# Designing a minibinder for a Coriobacteriales DUF3168 domain-containing protein

Target: MAWTTGVPDEARVVRDALRSLGYANAYDAPVAPRLCTEPIVVSMGDWERECRQDDGSERGRRALLAHVCCDDRTDARVTAREVSRGLRGIDWAHAAAPPRMRIVACDVGLPRLYGRDRSGRWVWDVGMTMTVVVQDG

Starting binder: SKWRLIMSTLKDEALVDELYKAGMKLYEKTKKKRFPFDPGAWTEAKGYEVNAEIYTDKDGNKILKIYAVKDGKQYKIQYIEEDDQ

Co-folded model of the target and the binder:
């Protein structure tokens, strides 16, 4: 199924970046625990418009979270630190992106403990703010 | 406010409506949290496991995304929030 209106491109960009770093368990959508017990789930936050550029495109910032889920408490913390470091090391200006999107930058934060989810897994959140330019379509 | 269906990978309209009700109920319970998304906050409806998230698109519209899983297959349903006027 091709994704169209309302599909978050930024979360997919981060998922693909995580997969390129070797995290095959990265998703840009919730995944049921019985399908993947220790996923990295990328969720979309708010969009904040900065400006419209000379060519008619729009520049803005997208809030994102990578939720690192692990059964083991120590594994969750260690994995989240590795994920944060890996994401910070990406050359975001040249990362793969959809045709109508150009990534300017992605600020990657330090991991923060969320706690335990309803399935009892340990969850650490890696926050991100991605600055992108999007062509109207 | 009302929510309008904008995309579904499921074709059964009655089923989609039931999954919407479950997803909206889950969203209403979690919308006050720091991020209104919990990776383990799955509920059940019509034999599907259901989760939901919401975000704001670049035009300021709230988008509700509902994820439904059955028999190892995941489906996506999306709604846009309409003005209440």
């Amino acid at each position: 199924m091709a994704w169209t209106t309302g599909v978050p491109d930024e979360a997919r960009v981060v998922r693909d970046a995580l997969r390129s770093l070797g995290y095959a368990n990265a998703y840009d959508a919730p995944v049921a625990p019985r399908l993947c017990t220790e996923p990295i789930v990328v969720s979309m936050g708010d969009w904040e418009r900065e400006c419209r550029q000379d060519d008619g495109s729009e520049r803005g910032r997208r809030a994102l979270l990578a939720h690192v889920c692990c059964d083991d408490r120590t594994d969750a913390r260690v994995t989240a630190r590795e994920v944060s470091r890996g994401l910070r090391g990406i050359d975001w200006a040249h990362a793969a992106a959809p045709p109508r999107m150009r990534i300017v930058a992605c600020d990657v934060g330090l991991p923060r403990l969320y706690g335990r989810d309803r399935s009892g897994r340990w969850v650490w959140d890696v926050g991100m703010t991605m600055t992108v330019v999007v062509q109207d379509g | 406010s009302k929510w309008r269906l904008i995309m579904s990978t499921l074709k059964d309209e009655a089923l989609v409506d039931e999954l919407y009700k479950a997803g909206m109920k889950l969203y209403e319970k979690t919308k006050k949290k720091r991020f209104p998304f919990d990776p383990g906050a799955w509920t059940e409806a019509k034999g599907y496991e259901v989760n939901a998230e919401i975000y704001t698109d670049k035009d300021g519209n709230k988008i509700l995304k509902i994820y439904a899983v059955k028999d190892g297959k995941q489906y996506k349903i999306q709604y846009i929030e309409e003005d209440d006027q």

All structures here, and all verdicts on binding, come from computation rather than measurement.

## Mutant 1

Q: The starting binder is the first template. Its strand residue E53 grazes target P30 and S43, while its loop residue K58 meets target W47 and D136. Is E53M+K58R tolerated without losing affinity?

A: Yes, predicted affinity even rises greatly, and this becomes the template. M53 packs against target A29, P30 and S43, plausibly suiting that largely nonpolar patch. R58 forms a salt bridge with target E10 and rests on W47 and V134. Either mutation could be responsible.

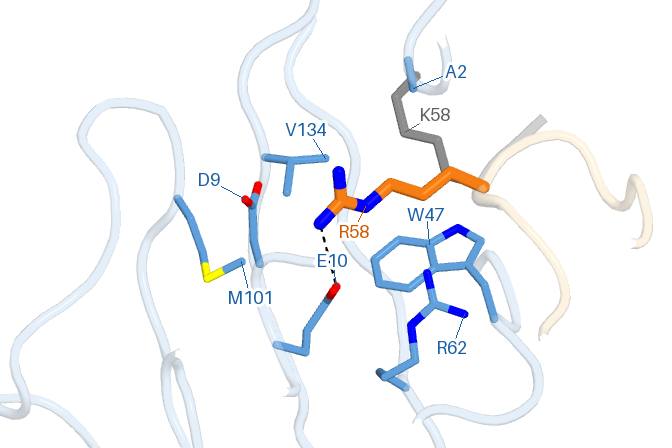
K58R near target E10, W47 and V134, with the old side chain gray, the new one orange and target residues blue. Dashes in these pictures mark polar contacts in a single prediction; only those that persist from model to model count as bonds in the text.

## Mutant 2

Q: Binder N51 touches target P30, T56 hydrogen-bonds to target D46 and R62, and R58 pairs with target E10. How does N51V+T56H+R58M alter recognition?

A: Predicted recognition worsens sharply. No reliable binding arrangement emerges, so blame is uncertain, although methionine cannot form a salt bridge.

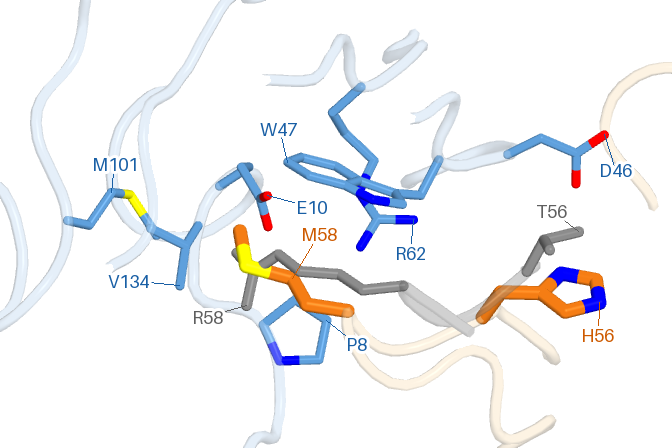
R58M and T56H near target E10, D46, W47 and R62.

## Mutant 3

Q: Binder R4 brushes target W3, loop residue F37 lies against target P30, V41 and H67, and T56 bonds to target D46 and R62. Does R4E+F37Y+T56N improve on the template?

A: No, it is a predicted step backward. Y37 and N56 keep those partners, while E4 has none and binder P39 leaves target V123. These small shifts offer no clear explanation.

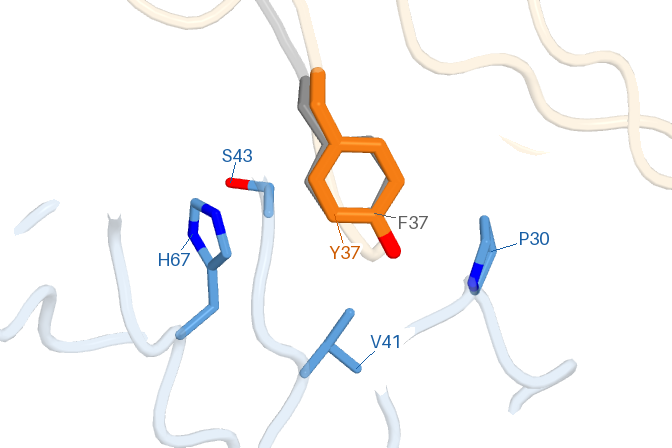
F37Y near target P30, V41 and H67.

## Mutant 4

Q: In the binder's loop, D38 hydrogen-bonds to target Y114 and R118, and G40's backbone to target D117. What does D38F+G40V do to complex formation?

A: It is predicted to be strongly disfavoured. F38 rests on target Y114 and V40 on V41 and C69, but the hydrogen bonds vanish and binder F37 loses packing. The added bulk probably displaces the loop.

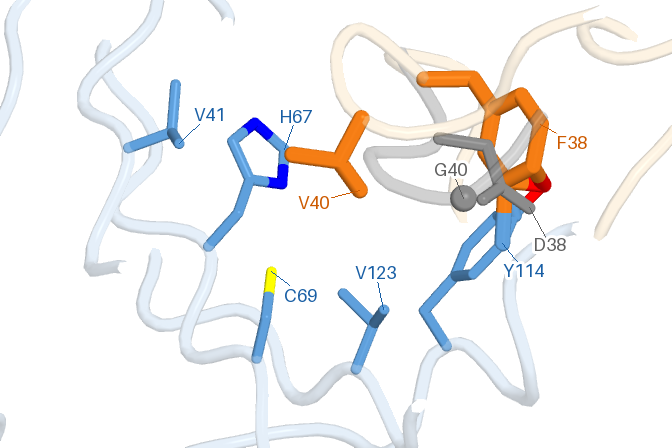
G40V and D38F near target V41, C69 and Y114, with the old binder laid onto the new pose.

## Mutant 5

Q: Binder helix residue E28 has no stable partner, while M53 covers target A29, P30 and S43. Does E28K+M53N hold the target more firmly?

A: No, much less firmly in the prediction. K28 remains unengaged and N53 only skims target S43 and M44, suggesting that methionine's nonpolar reach matters.

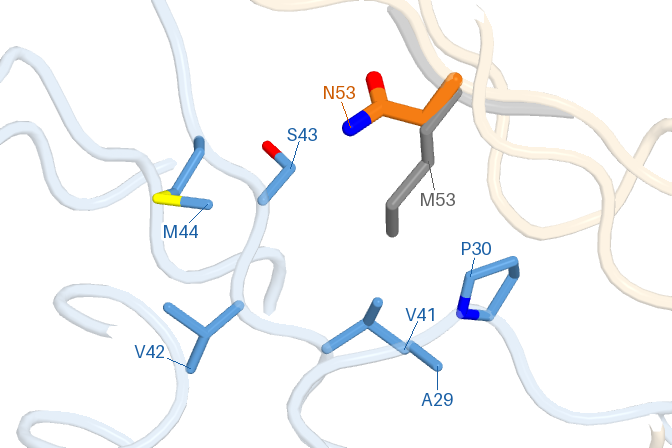
M53N near target A29, P30, S43 and M44.

## Mutant 6

Q: Neither binder loop residue T9 nor strand residue K65 steadily touches the target. Briefly: T9E+K65A and binding?

A: Predicted binding improves, making this the template. Neither new residue engages the target. Hydrogen bonds appear from binder K33 to target Y114 and between the backbones of binder T56 and target G45, so the benefit may be indirect.

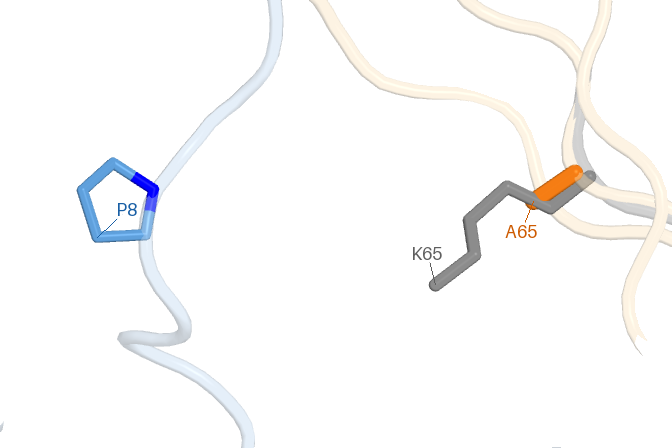
K65A near target P8.

## Mutant 7

Q: On the binder's strands, M7 grazes target W3 and Q78 packs against it. Is M7K+Q78E tolerated?

A: Yes, with predicted affinity about unchanged, so the template stays. Both positions let go of target W3, which appears dispensable.

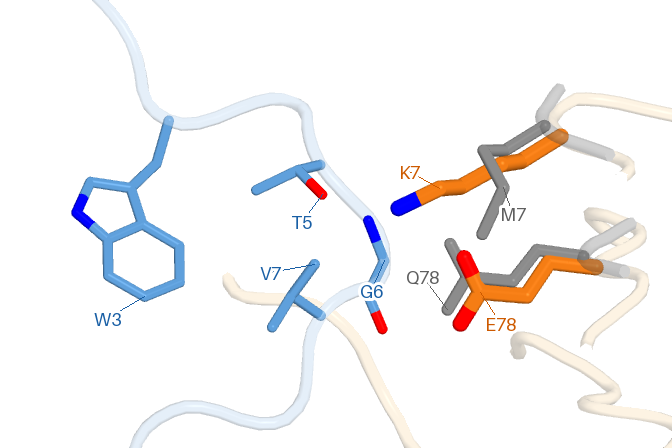
Q78E and M7K near target W3.

## Mutant 8

Q: Binder M7 skims target W3, and helix residue L26 has no lasting target contact. How does M7K+L26V alter recognition?

A: Predicted recognition barely changes. Neither replacement engages the target, and binder K33 loses its bond to target Y114, apparently at little cost.

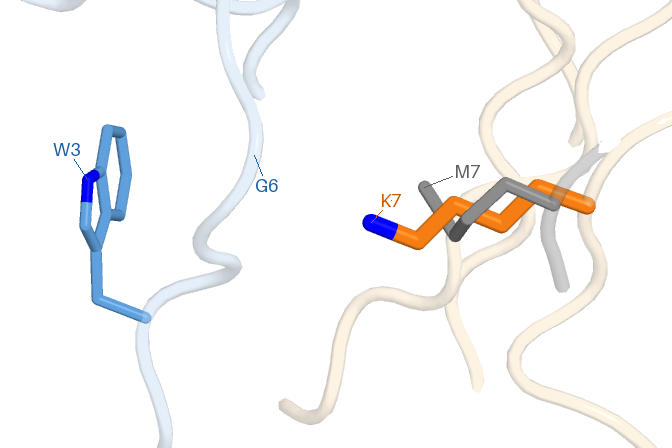
M7K near target W3 and G6.

## Mutant 9

Q: Binder loop residue F35 packs along target M44, G45 and A63 to L65, G40 bonds to target D117, and R58 meets target E10 and W47. Is F35V+G40E+R58K an improvement?

A: No, it is a large predicted setback, with no dependable pose. Glutamate at 40 might be repelled by target D117, but any of these mutations could be at fault.

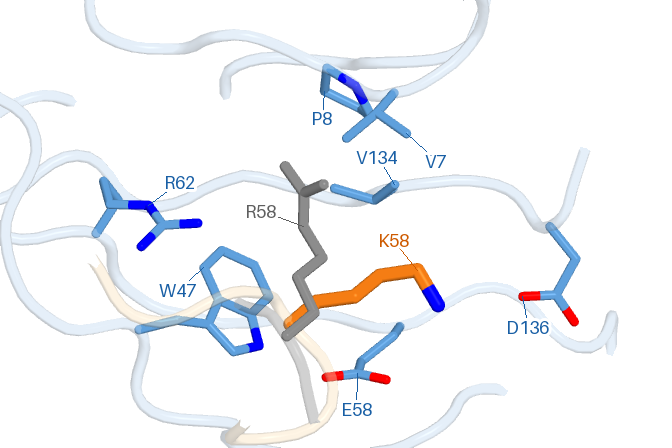
R58K near target W47, V134 and D136.

## Mutant 10

Q: Binder F37 sits on target P30, V41 and H67, D38 bonds to target Y114 and R118, and strand residue V69 brushes target R34 and L35. What does F37N+D38W+V69A do to complex formation?

A: It is predicted to be disfavoured. N37 disengages, W38 trades hydrogen bonds for packing on target V123, and A69 stays marginal. The loop's losses probably outweigh gains elsewhere, including a salt bridge from binder R58 to target D9.

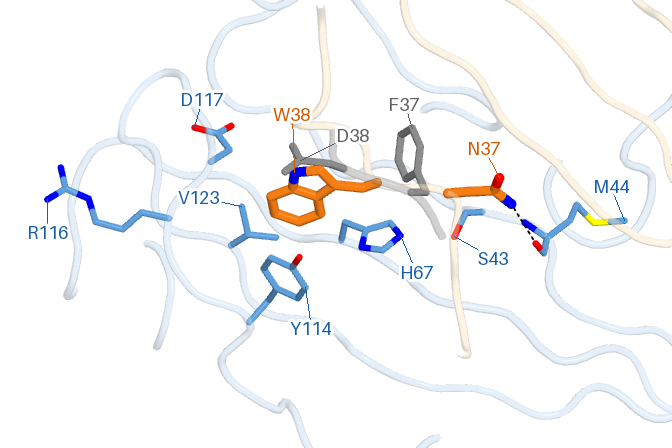
D38W and F37N near target H67, Y114 and V123.

## Mutant 11

Q: Binder F35 lies by target M44 and L65, while P39 nestles against target H67, C69 and V123 and bonds to R121. Does F35W+P39W bind more firmly?

A: No, far less firmly, as modelled. W35 keeps its partners and W39 adds target V41 and D117, but the bond to target R121 goes, as does binder D38's to target Y114. Tryptophan may overcrowd this loop.

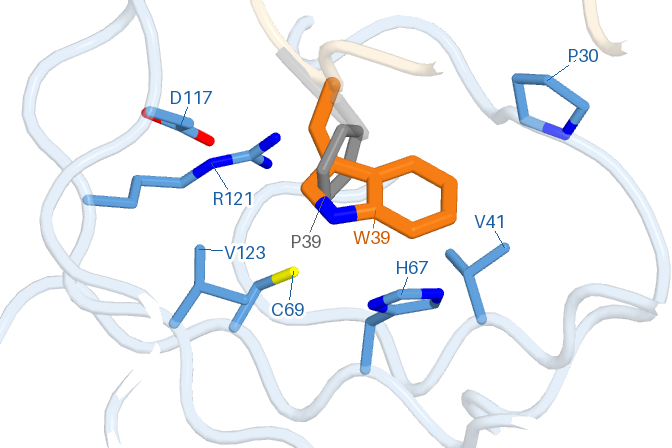
P39W near target V41, H67, C69 and V123.

## Mutant 12

Q: Binder M7 grazes target W3, and helix residue K29 sits near the similarly charged target R118. Briefly: M7K+K29A and binding?

A: No appreciable effect is predicted. Neither new residue contacts the target, so any repulsion relieved seems minor.

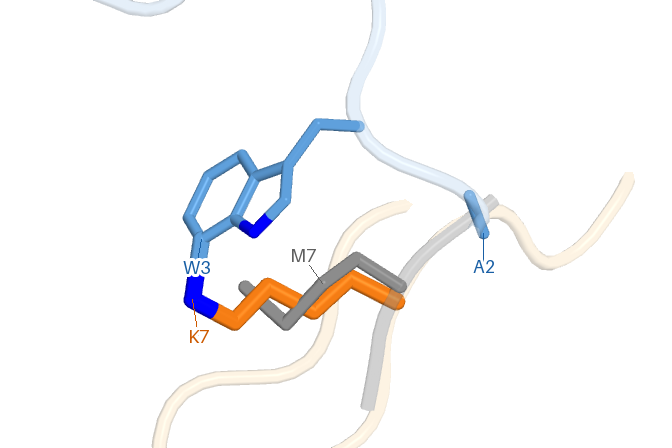
M7K near target A2 and W3.

## Mutant 13

Q: Binder M7 and Q78 border target W3, and F37 covers target P30, V41 and H67. Is M7F+F37K+Q78R tolerated?

A: No, predicted affinity falls steeply. F7 and R78 hardly reach the target, and K37 offers only a backbone hydrogen bond to target Y114. Lost aromatic packing is the likely cost, despite a new salt bridge from binder R34 to target D125.

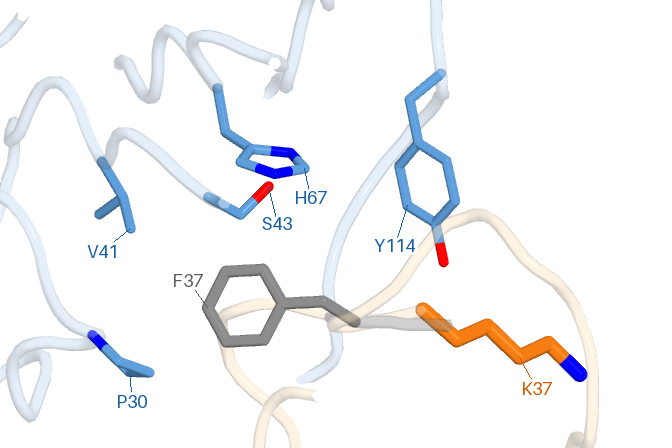
F37K near target P30, V41, H67 and Y114.

## Mutant 14

Q: Binder R58 pairs with target E10 and packs on P8, W47 and V134, while neighbouring D59 brushes target R49. How does R58S+D59E alter recognition?

A: Predicted recognition becomes much worse. S58 contacts only target W47, E59 disengages, and binder T56 loses its backbone bond to target G45. Serine probably lacks the necessary reach and charge.

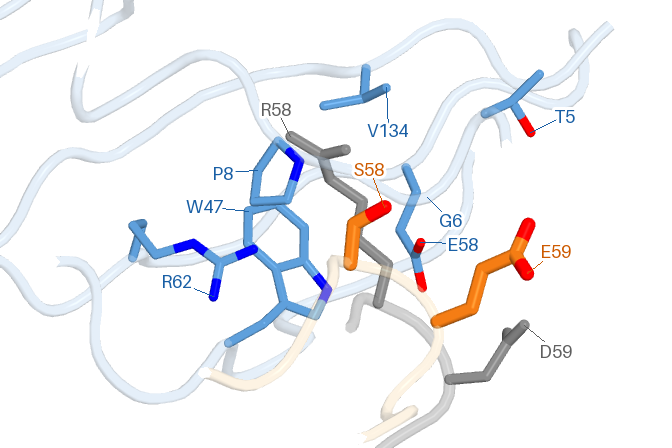
R58S and D59E near target P8, W47 and V134.

## Mutant 15

Q: Binder F35 spans target M44, G45 and A63 to L65, strand residue I54 skims target M44, and Q78 touches target W3. Does F35D+I54V+Q78E improve on the template?

A: Yes, it is a predicted improvement and becomes the template. D35 retains only target L65 and approaches the negative D125, V54 still skims M44, and E78 leaves W3. These contacts do not explain the gain.

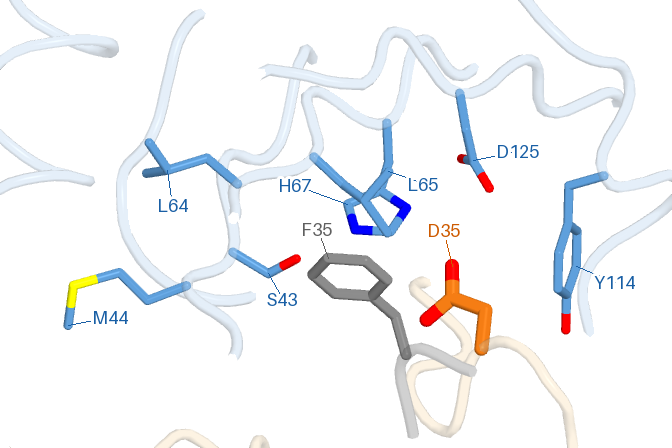
F35D near target M44, L65 and D125.

## Mutant 16

Q: Binder strand residues M7 and A45 have no steady target partners. What does M7K+A45T do to complex formation?

A: It is predicted to be essentially unaffected, probably because both positions remain outside the interface.

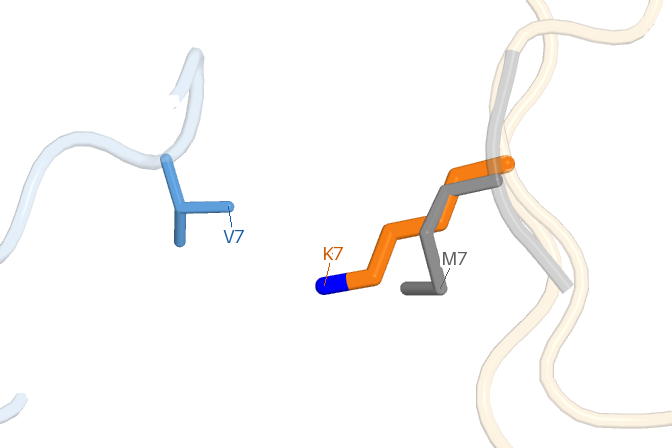
M7K near target V7.

## Mutant 17

Q: Binder D35 touches target L65, and strand residue Q74 hydrogen-bonds to the backbone of target P30. Does D35T+Q74R bind more firmly?

A: No, the predicted hold is much weaker. R74 keeps the bond, while T35 disengages and binder P36 takes over target L65. The loop may shift, but the size of the loss is unexplained.

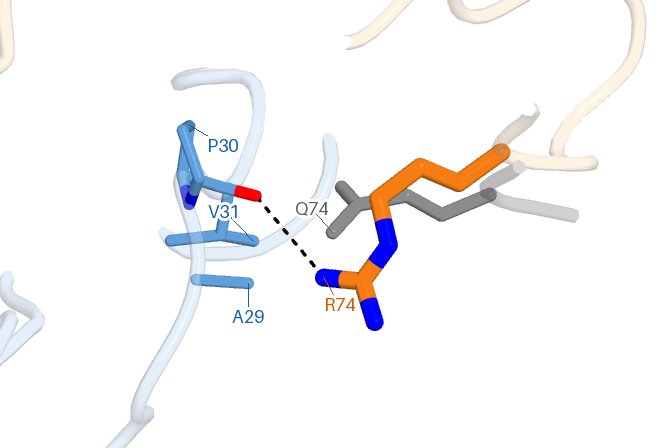
Q74R near target A29, P30 and V31.

## Mutant 18

Q: Binder F37 rests on target P30, V41 and H67, and strand residue D57 grazes target W47 and R62. Briefly: F37T+D57Q and binding?

A: Predicted binding is badly impaired. T37 reaches only target S43, Q57 stays peripheral, and binder D38 releases target R118. Threonine seems too small to replace the ring.

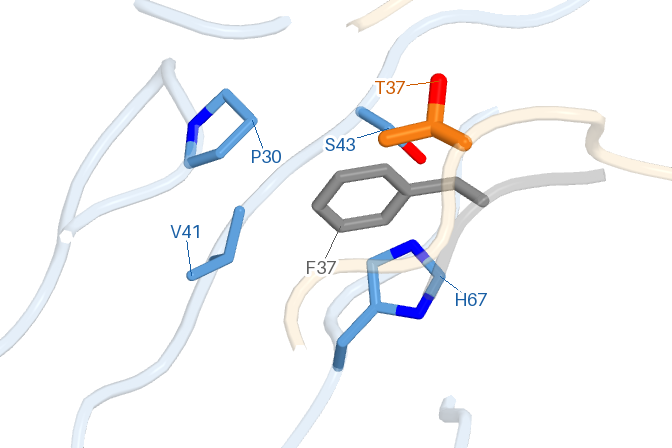
F37T near target P30, V41, S43 and H67.

## Mutant 19

Q: Binder M7, L26 and K29 all lack stable target contacts. Is M7K+L26V+K29A tolerated?

A: Yes, with predicted affinity about level, so the template stands. Of the replacements, only A29 even brushes the target, at R118. Polar contacts gained and lost elsewhere may balance out.

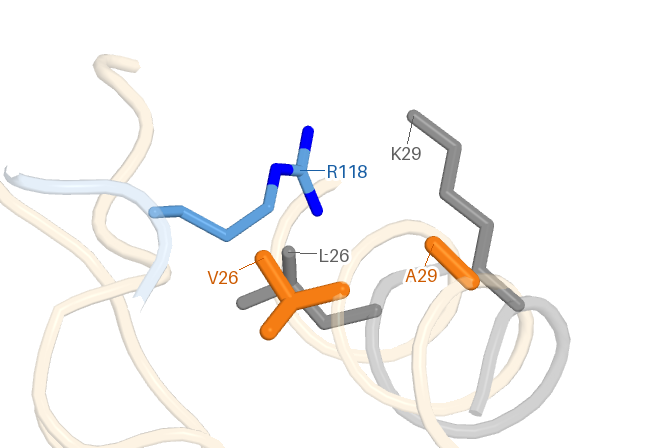
K29A and L26V, with target R118.

## What this target wants from a binder

The best design is mutant 15, carrying T9E+F35D+E53M+I54V+K58R+K65A+Q78E. Its interface is confidently modelled, and its predicted binding far exceeds that of the start.

Final binder: SKWRLIMSELKDEALVDELYKAGMKLYEKTKKKRDPFDPGAWTEAKGYEVNAMVYTDRDGNKILAIYAVKDGKQYKIEYIEEDDQ

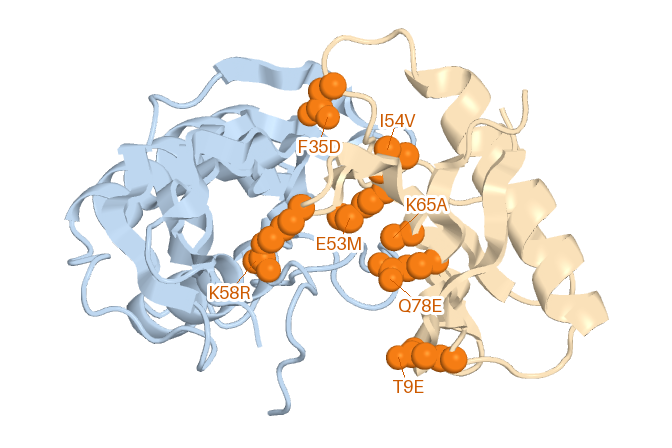
The final complex, with the target pale blue, the binder pale orange and side chains that differ from the start as orange spheres.

Because mutations always come in groups, individual preferences are inferences. In the binder's loop, the predictions favour phenylalanine at 37 against target P30, V41 and H67, a hydrogen-bonding aspartate at 38 for target Y114 and R118, and compact P39 and G40. Aspartate at 35 accompanies a gain for unclear reasons.

Further along the binder, they favour nonpolar methionine at 53 over target A29 and P30, threonine at 56 beside target G45 to W47, and long, positive arginine at 58 for target E10, W47 and V134. Binder W42, E49 and Y55 also line the interface, but their preferences are untested.

The predictions argue against replacing binder F37, adding bulk at 38 to 40, or putting short polar side chains at 53 or 58. Binder positions 7, 26, 29 and 45 appear tolerant, with little to gain from the substitutions tried.